# Nanobody variants against an ANTAR domain-containing protein

The target is an ANTAR domain-containing protein from Acidobacteriota.

Target sequence: MEEALKPRPTQEEIDEESRRMRQLRISVELALGVIAQGQLNYEQAVELLQATRRCALELFPGKERAFDLIIQPRFRRLMNEIYRVQ

Starting nanobody, numbered sequentially along the chain: QVQLQESGGGLVQAGGSLRLSCAKSGRFSIIVAMGWFRQAPGKEREFVAAISERGGRTNYADSVKGRFTILRDKGMNTAYLQMNSLEPEDTAVYYCAASLVFSGAEGQYRFWGQGTQVTVSS

Predicted structure:
Amino acid sequence: MEEALKPRPTQEEIDEESRRMRQLRISVELALGVIAQGQLNYEQAVELLQATRRCALELFPGKERAFDLIIQPRFRRLMNEIYRVQ
Amino acid sequence: QVQLQESGGGLVQAGGSLRLSCAKSGRFSIIVAMGWFRQAPGKEREFVAAISERGGRTNYADSVKGRFTILRDKGMNTAYLQMNSLEPEDTAVYYCAASLVFSGAEGQYRFWGQGTQVTVSS
Repeated sequence: MEEALKPRPTQEEIDEESRRMRQLRISVELALGVIAQGQLNYEQAVELLQATRRCALELFPGKERAFDLIIQPRFRRLMNEIYRVQ
Repeated sequence: QVQLQESGGGLVQAGGSLRLSCAKSGRFSIIVAMGWFRQAPGKEREFVAAISERGGRTNYADSVKGRFTILRDKGMNTAYLQMNSLEPEDTAVYYCAASLVFSGAEGQYRFWGQGTQVTVSS
């Protein structure tokens, strides 16, 4: 059985993905910054993490594992430091 | 970038009703809450109402409770402010705002619209 090669992305598709990645990075850094200010309680910080996850998955459908492995740990480490939870 | 655009303002007689809309645009916005603030001439901007993105939690200033209702559209990233039993004291520029925190505190709102005028005549 012949496996078709996955089509190479066009330059436009590459540029679009780059814009999505940049916007996600900016949004993640903003959310982390808000938590780091120390004015949120734990429940508010969890809510913000979950809003960040929803936004990320709208931008990159099907990337739940990548979010949970790469981005979520940054939130959890910061929140553990601030709220002293495990 | 998140951009907010209000619409629906205008002139209305006392006792009347008006519905404001706020459309959020931008490819991705990490927003936990949308809210409405207002500023009357010569006064500081004040909180009116807020609604959370999830769970449907709402918060209202005491001066508008029972008269105003904040709503949102799941599919459109739009917030609405239904204003009933309007009084001349409700005359103000109304601003839509968005936050990464569900709050009534103005300082927690990072994204703001340009405002829409609401005028309530006697």

Every structure here is computed, and whether a mutation strengthens, weakens or maintains binding is likewise predicted rather than measured.

## The nonpolar contacts of CDR3 and CDR1

If L100I+V101Y+R110F is engineered into this binder, the target is predicted to find it a much looser partner. In the parent sequence, CDR3 sets Leu100 against target Leu30 and Leu48, and Val101 against target Leu40, while Arg110 only grazes the surface. The variant has no reliable docked structure. Earlier branching at 100 or extra bulk at 101 could spoil the fit, but neither is tested alone.

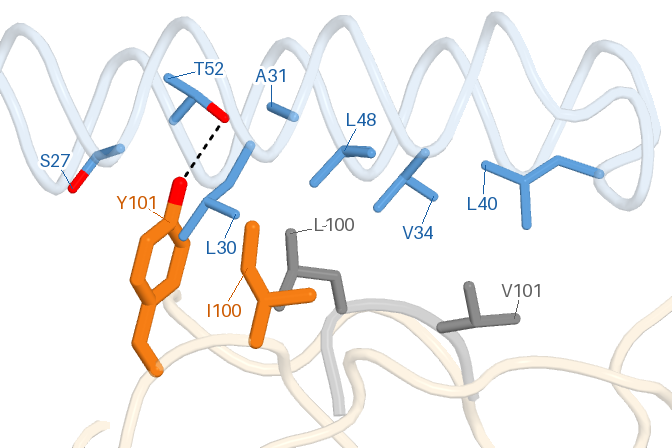
L100I and V101Y near target Leu30, Leu40 and Leu48, with old side chains gray, new ones orange and target residues blue. Each close-up shows one of several predicted models, with close polar atoms joined by dashes; the text follows the consensus of the predictions, so the two can differ.

For I30N+E53S, the computed effect on binding is strongly unfavorable. Ile30 in CDR1 normally rests on target Ser27, Ala51, Thr52 and Cys55, and Glu53 in CDR2 forms a salt bridge with target Arg54. The variant cannot be placed with confidence. Asparagine is probably too polar for that patch, and serine has no charge to sustain the bridge.

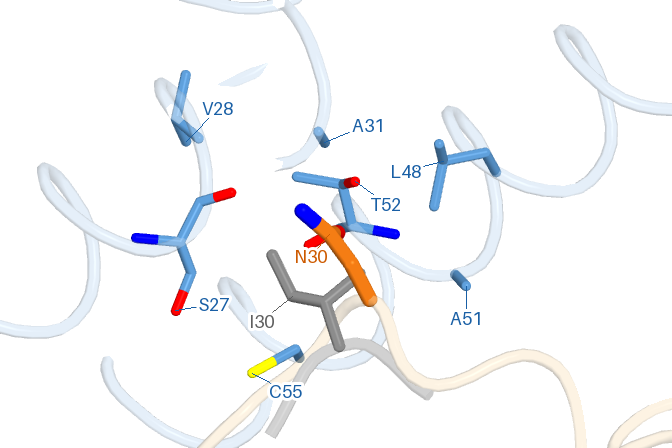
I30N laid onto the parent's pose, near target Ser27, Ala51, Thr52 and Cys55.

Per the model, F28T+S29G probably impairs recognition severely. Binder Phe28 lies against target Gln23, Cys55 and Leu59 and makes a backbone hydrogen bond to Gln23, whereas Ser29 just brushes Cys55. No dependable binding geometry emerges. Threonine offers less nonpolar surface, and glycine may make CDR1 too flexible.

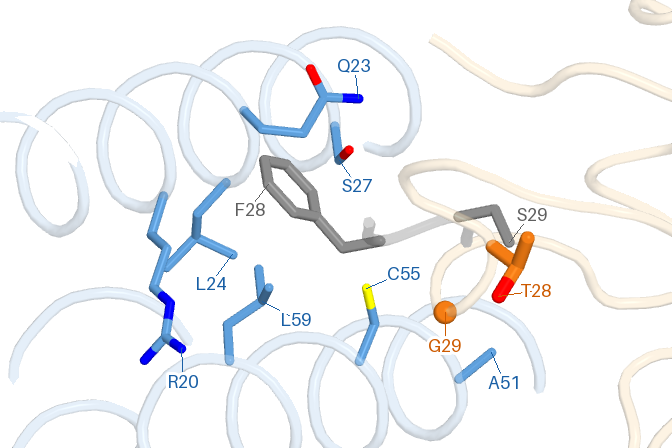
F28T and S29G laid onto the parent's pose, near target Gln23, Cys55 and Leu59.

Put R27N+I30L+L100M into the binder and the predicted complex is looser. Asn27 loses the salt bridge that Arg27 makes with target Glu16. Leucine at 30 keeps three of isoleucine's partners but misses target Cys55, and the unmutated Phe28 lets go of target Gln23 and Leu59. Met100 keeps the old contacts and adds target Val34, apparently too little to offset the losses in CDR1.

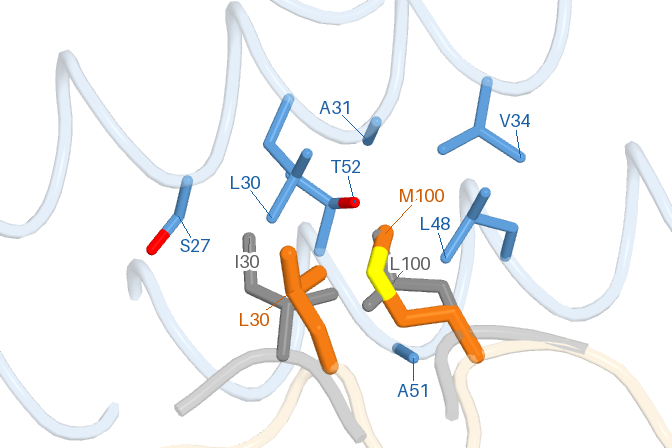
I30L and L100M near target Ser27, Leu30, Val34, Leu48, Ala51 and Thr52.

## CDR2 and the neighboring loops

The S29V+R54L+V101T variant comes out unfavorable for predicted binding. Binder Arg54 lies against the target's own Arg54, and leucine removes that like-charge pairing and contacts target Gln50. Val29 still skims target Cys55, and Thr101 still meets target Leu40. The cost may lie in CDR1, where Arg27 loses its salt bridge and Phe28 its hydrogen bond. Relieving an apparent repulsion does not guarantee a better design.

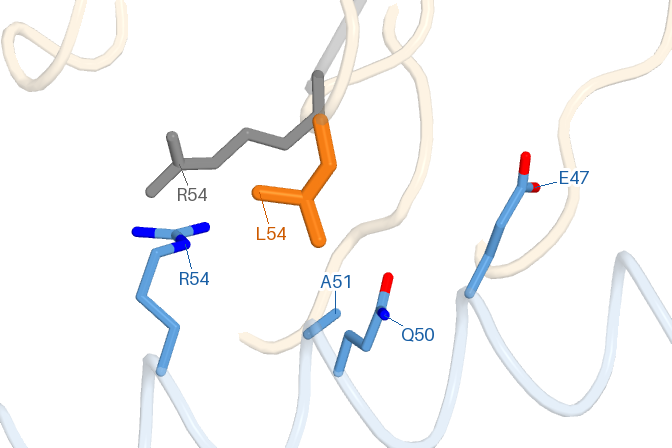
R54L near target Glu47, Gln50, Ala51 and Arg54.

According to the model, R27K+I30V+F102Y likely weakens recognition. Lys27 keeps the positive charge but not the bridge to target Glu16. Val30 touches the same residues as isoleucine, Tyr102 stays marginal near target Gln44 and Glu47, and Phe28 no longer packs against target Gln23. Even conservative substitutions appear able to loosen CDR1.

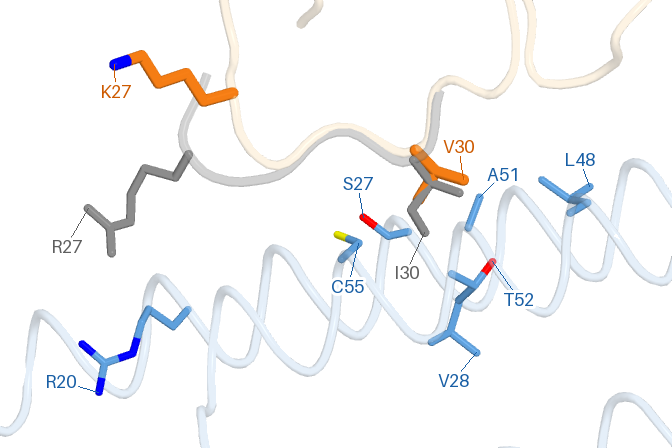
I30V and R27K with target Arg20, Ser27, Ala51, Thr52 and Cys55.

With R27W+F28D built in, the target is expected to hold the binder far more loosely. The model finds no convincing pose. Tryptophan cannot replace the salt bridge to target Glu16, and aspartate would bring a charge to target Cys55 and Leu59, where the phenyl ring sits. Burying a carboxylate against nonpolar groups is generally costly.

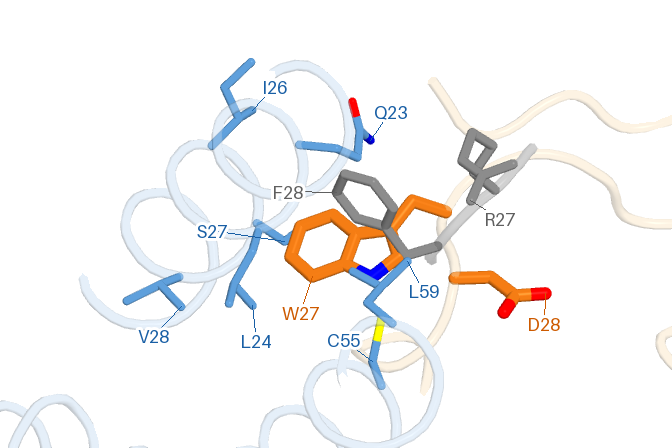
R27W and F28D laid onto the parent's pose, near target Gln23, Cys55 and Leu59.

For V32P+R54T, the predicted effect is heavily unfavorable. In the parent sequence, Val32 of CDR1 leans on target Glu47 and Leu48, and binder Arg54 on target Arg54. The variant's placement is uncertain. Proline may distort the backbone at 32, while threonine may be too short to replace arginine's packing.

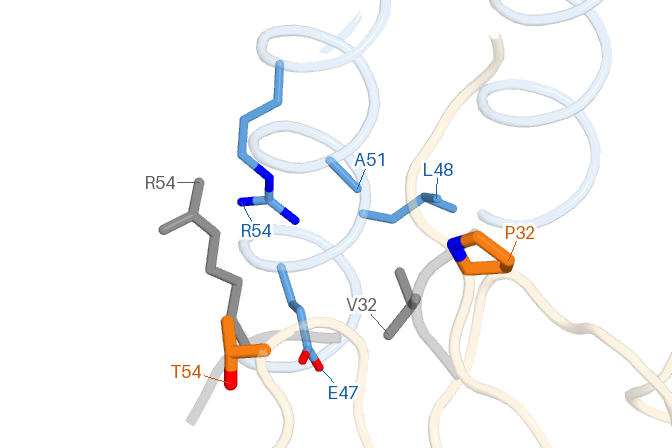
R54T and V32P laid onto the parent's pose, near target Glu47, Leu48 and Arg54.

The model suggests that S29T+L100F+R110T reduces recognition. Phe100 keeps target Leu30 but trades Leu48 for Val34, and both threonines lose the faint contacts of the residues they replace. Binder Ile30 picks up target Leu48 while leaving Ser27 and Ala51, and Phe28 loses its hydrogen bond. One reading is that the larger ring in CDR3 shifts how CDR1 sits.

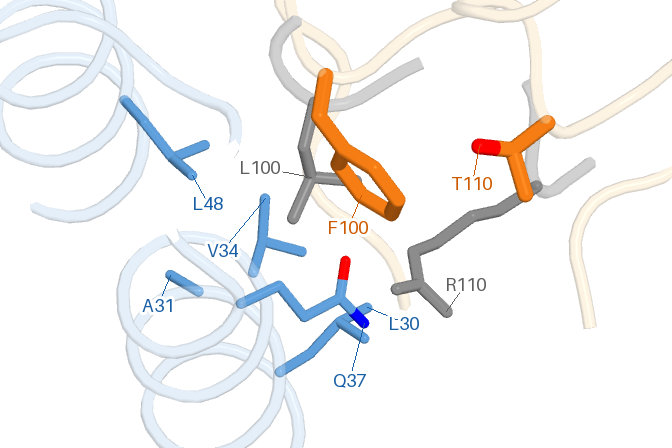
L100F and R110T near target Leu30, Val34, Gln37 and Leu48.

Introduce V32H+E53V+R54E and the binder becomes a much weaker predicted partner. Glutamate at 54 looks like a natural match for target Arg54, but the variant has no trustworthy pose to show such a pairing. It also gives up the Glu53 salt bridge and puts a larger, polar histidine where Val32 meets target Glu47 and Leu48. The charge reversal cannot be judged separately.

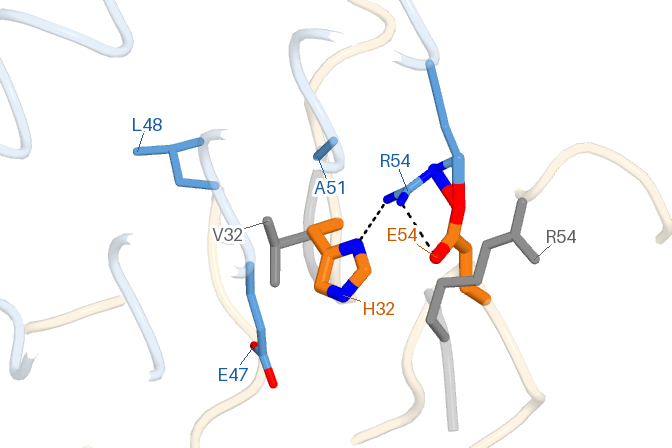
V32H and R54E near target Glu47, Leu48, Ala51 and Arg54.

## CDR1 and the rim of CDR3

For F28L+I30V+L100F, the calculated effect on binding is unfavorable. All three positions stay hydrophobic, yet the model cannot settle on a docking. The two CDR1 side chains around target Cys55 shrink, while the one facing target Leu30 and Leu48 grows. Shape therefore seems to matter as well as hydrophobicity.

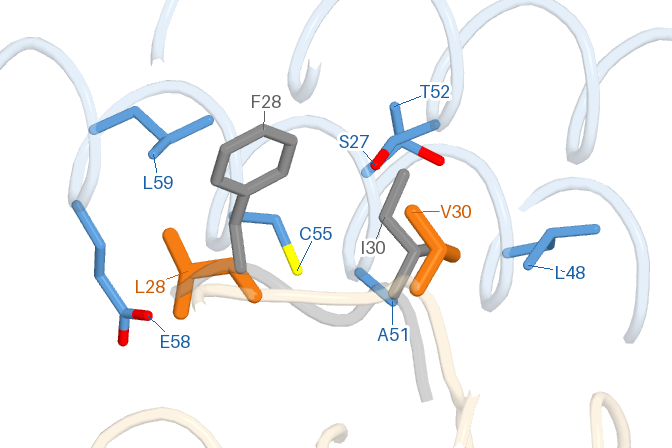
I30V and F28L near target Ser27, Thr52, Cys55 and Leu59.

By prediction, F102Q+R110P probably harms recognition. Binder Phe102 only brushes target Gln44, and Arg110 has light contact with target Leu30, Val34 and Gln37. Such small contacts do not explain why the variant lacks a reliable pose. Proline may disturb the conformation of CDR3.

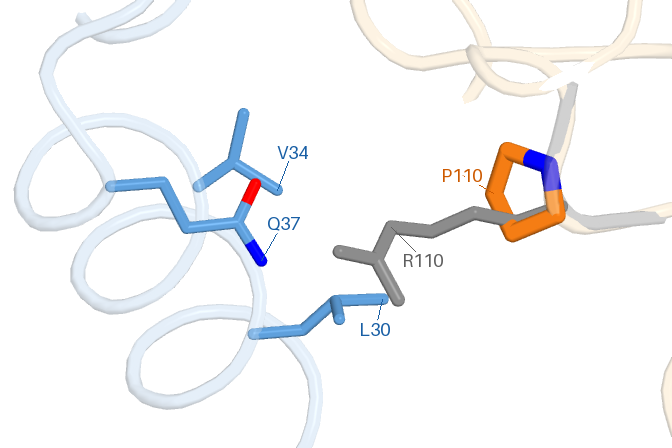
R110P laid onto the parent's pose, near target Leu30, Val34 and Gln37.

If the binder carries F28V+I30K+V32Y, the target should find it a far looser partner in the model. This replaces all three main packing residues of CDR1, and no credible complex results. Lysine would bring a charge into the uncharged site by target Ala51, Thr52 and Cys55, and tyrosine may crowd target Glu47 and Leu48.

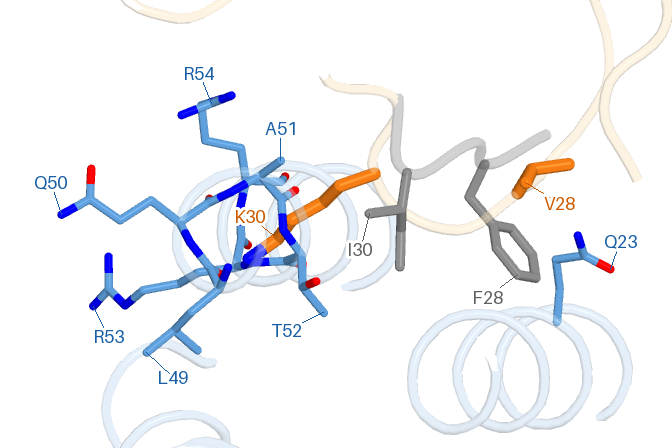
I30K and F28V laid onto the parent's pose, with target Gln23, Ala51 and Thr52.

For F28P+G107S+Q108R, the computed effect on binding is favorable, and this variant becomes the parent sequence. Pro28 keeps the backbone hydrogen bond to target Gln23 and the contact with Leu59, while its other packing moves from Gln23 and Cys55 to Glu58. An aromatic ring is thus not required, and proline may help by stiffening the loop. In CDR3, Ser107 makes no lasting contact, like the glycine before it, and Arg108 extends a light touch on target Gln39 to Leu40. The three mutations share the credit.

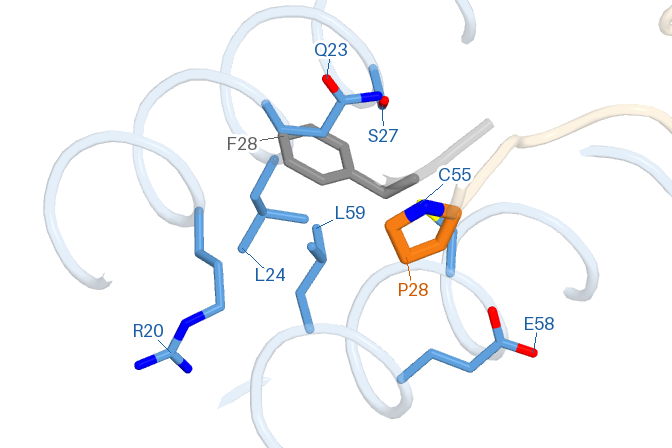
F28P near target Gln23, Cys55, Glu58 and Leu59.

## The target surface around Glu47 and Arg54

Per the model, adding I30F+V32A+R54G probably damages recognition badly, leaving no well-defined pose. Phenylalanine may be too large for the isoleucine site among target Ser27, Ala51, Thr52 and Cys55. Alanine trims the side chain that now rests on target Glu47, and glycine removes the packing against target Arg54 along with the repulsion.

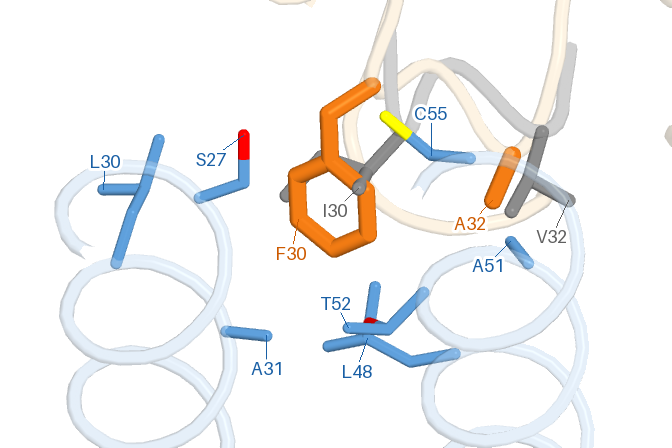
I30F and V32A near target Ser27, Leu48, Ala51, Thr52 and Cys55.

If E53W+R54K is engineered into the parent sequence, the target is predicted to find it a tighter partner, and both mutations are kept. Trp53 gives up the salt bridge and only grazes target Arg54, so that bridge is dispensable here. Lys54 lightly touches target Glu47 and Arg54 without the earlier close pairing of like charges, and binder Ile30 gains target Leu48. Less repulsion and a better-seated CDR1 are plausible reasons, though the two mutations are not separated.

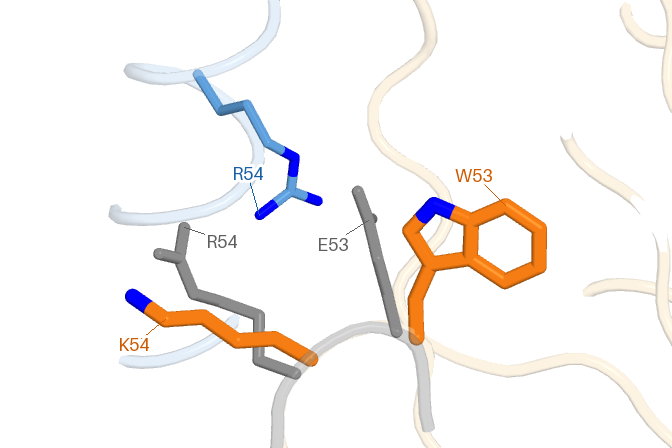
R54K and E53W beside target Arg54.

## What this target wants from a binder

The best design carries F28P+E53W+R54K+G107S+Q108R. Its predicted binding is far better than that of the starting nanobody, with moderate confidence in the modelled interface.

Its sequence is: QVQLQESGGGLVQAGGSLRLSCAKSGRPSIIVAMGWFRQAPGKEREFVAAISWKGGRTNYADSVKGRFTILRDKGMNTAYLQMNSLEPEDTAVYYCAASLVFSGAESRYRFWGQGTQVTVSS

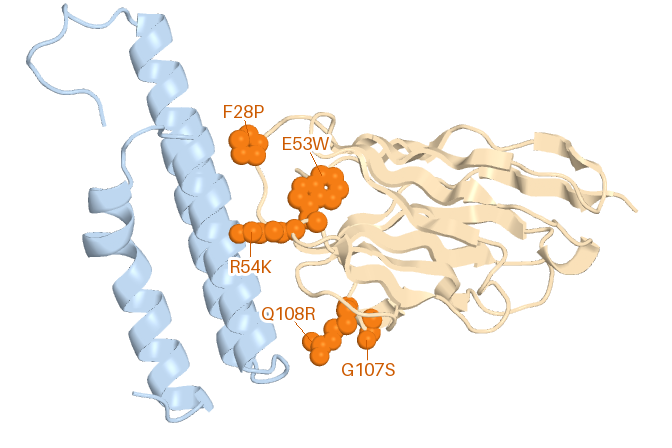
The whole final complex, with the target pale blue, the binder pale orange and side chains that differ from the start as orange spheres.

The predictions favor compact nonpolar side chains in CDR1, set against the target's helices. Binder Ile30 is central, contacting target Ser27, Leu30, Ala31, Leu48, Thr52 and Cys55. Pro28 covers target Cys55, Glu58 and Leu59 in this complex and keeps the backbone hydrogen bond to Gln23. Val32 meets target Glu47 and Leu48.

In CDR3, they favor aliphatic residues, with Leu100 on target Leu30 and Val101 on target Leu40 and Gln44. Polar anchors come from binder Arg108, which hydrogen-bonds to the backbone of target Gln39, and from Arg57 in CDR2, which retains its original salt bridge to target Glu47. Near target Arg54, the preferred pair is Trp53 with Lys54, although neither makes much contact. Binder Arg27 remains, but its bridge to target Glu16 is not among the final design's main contacts.

The predictions argue against charge or polarity at binder positions 28 and 30, against resizing Ile30, Val32 or Leu100, and against disturbing the hydrogen bond to target Gln23. Every variant that drops the positive charge at binder position 54 also fares worse. Since all these mutations come in combinations, the preferences at individual positions remain inferences.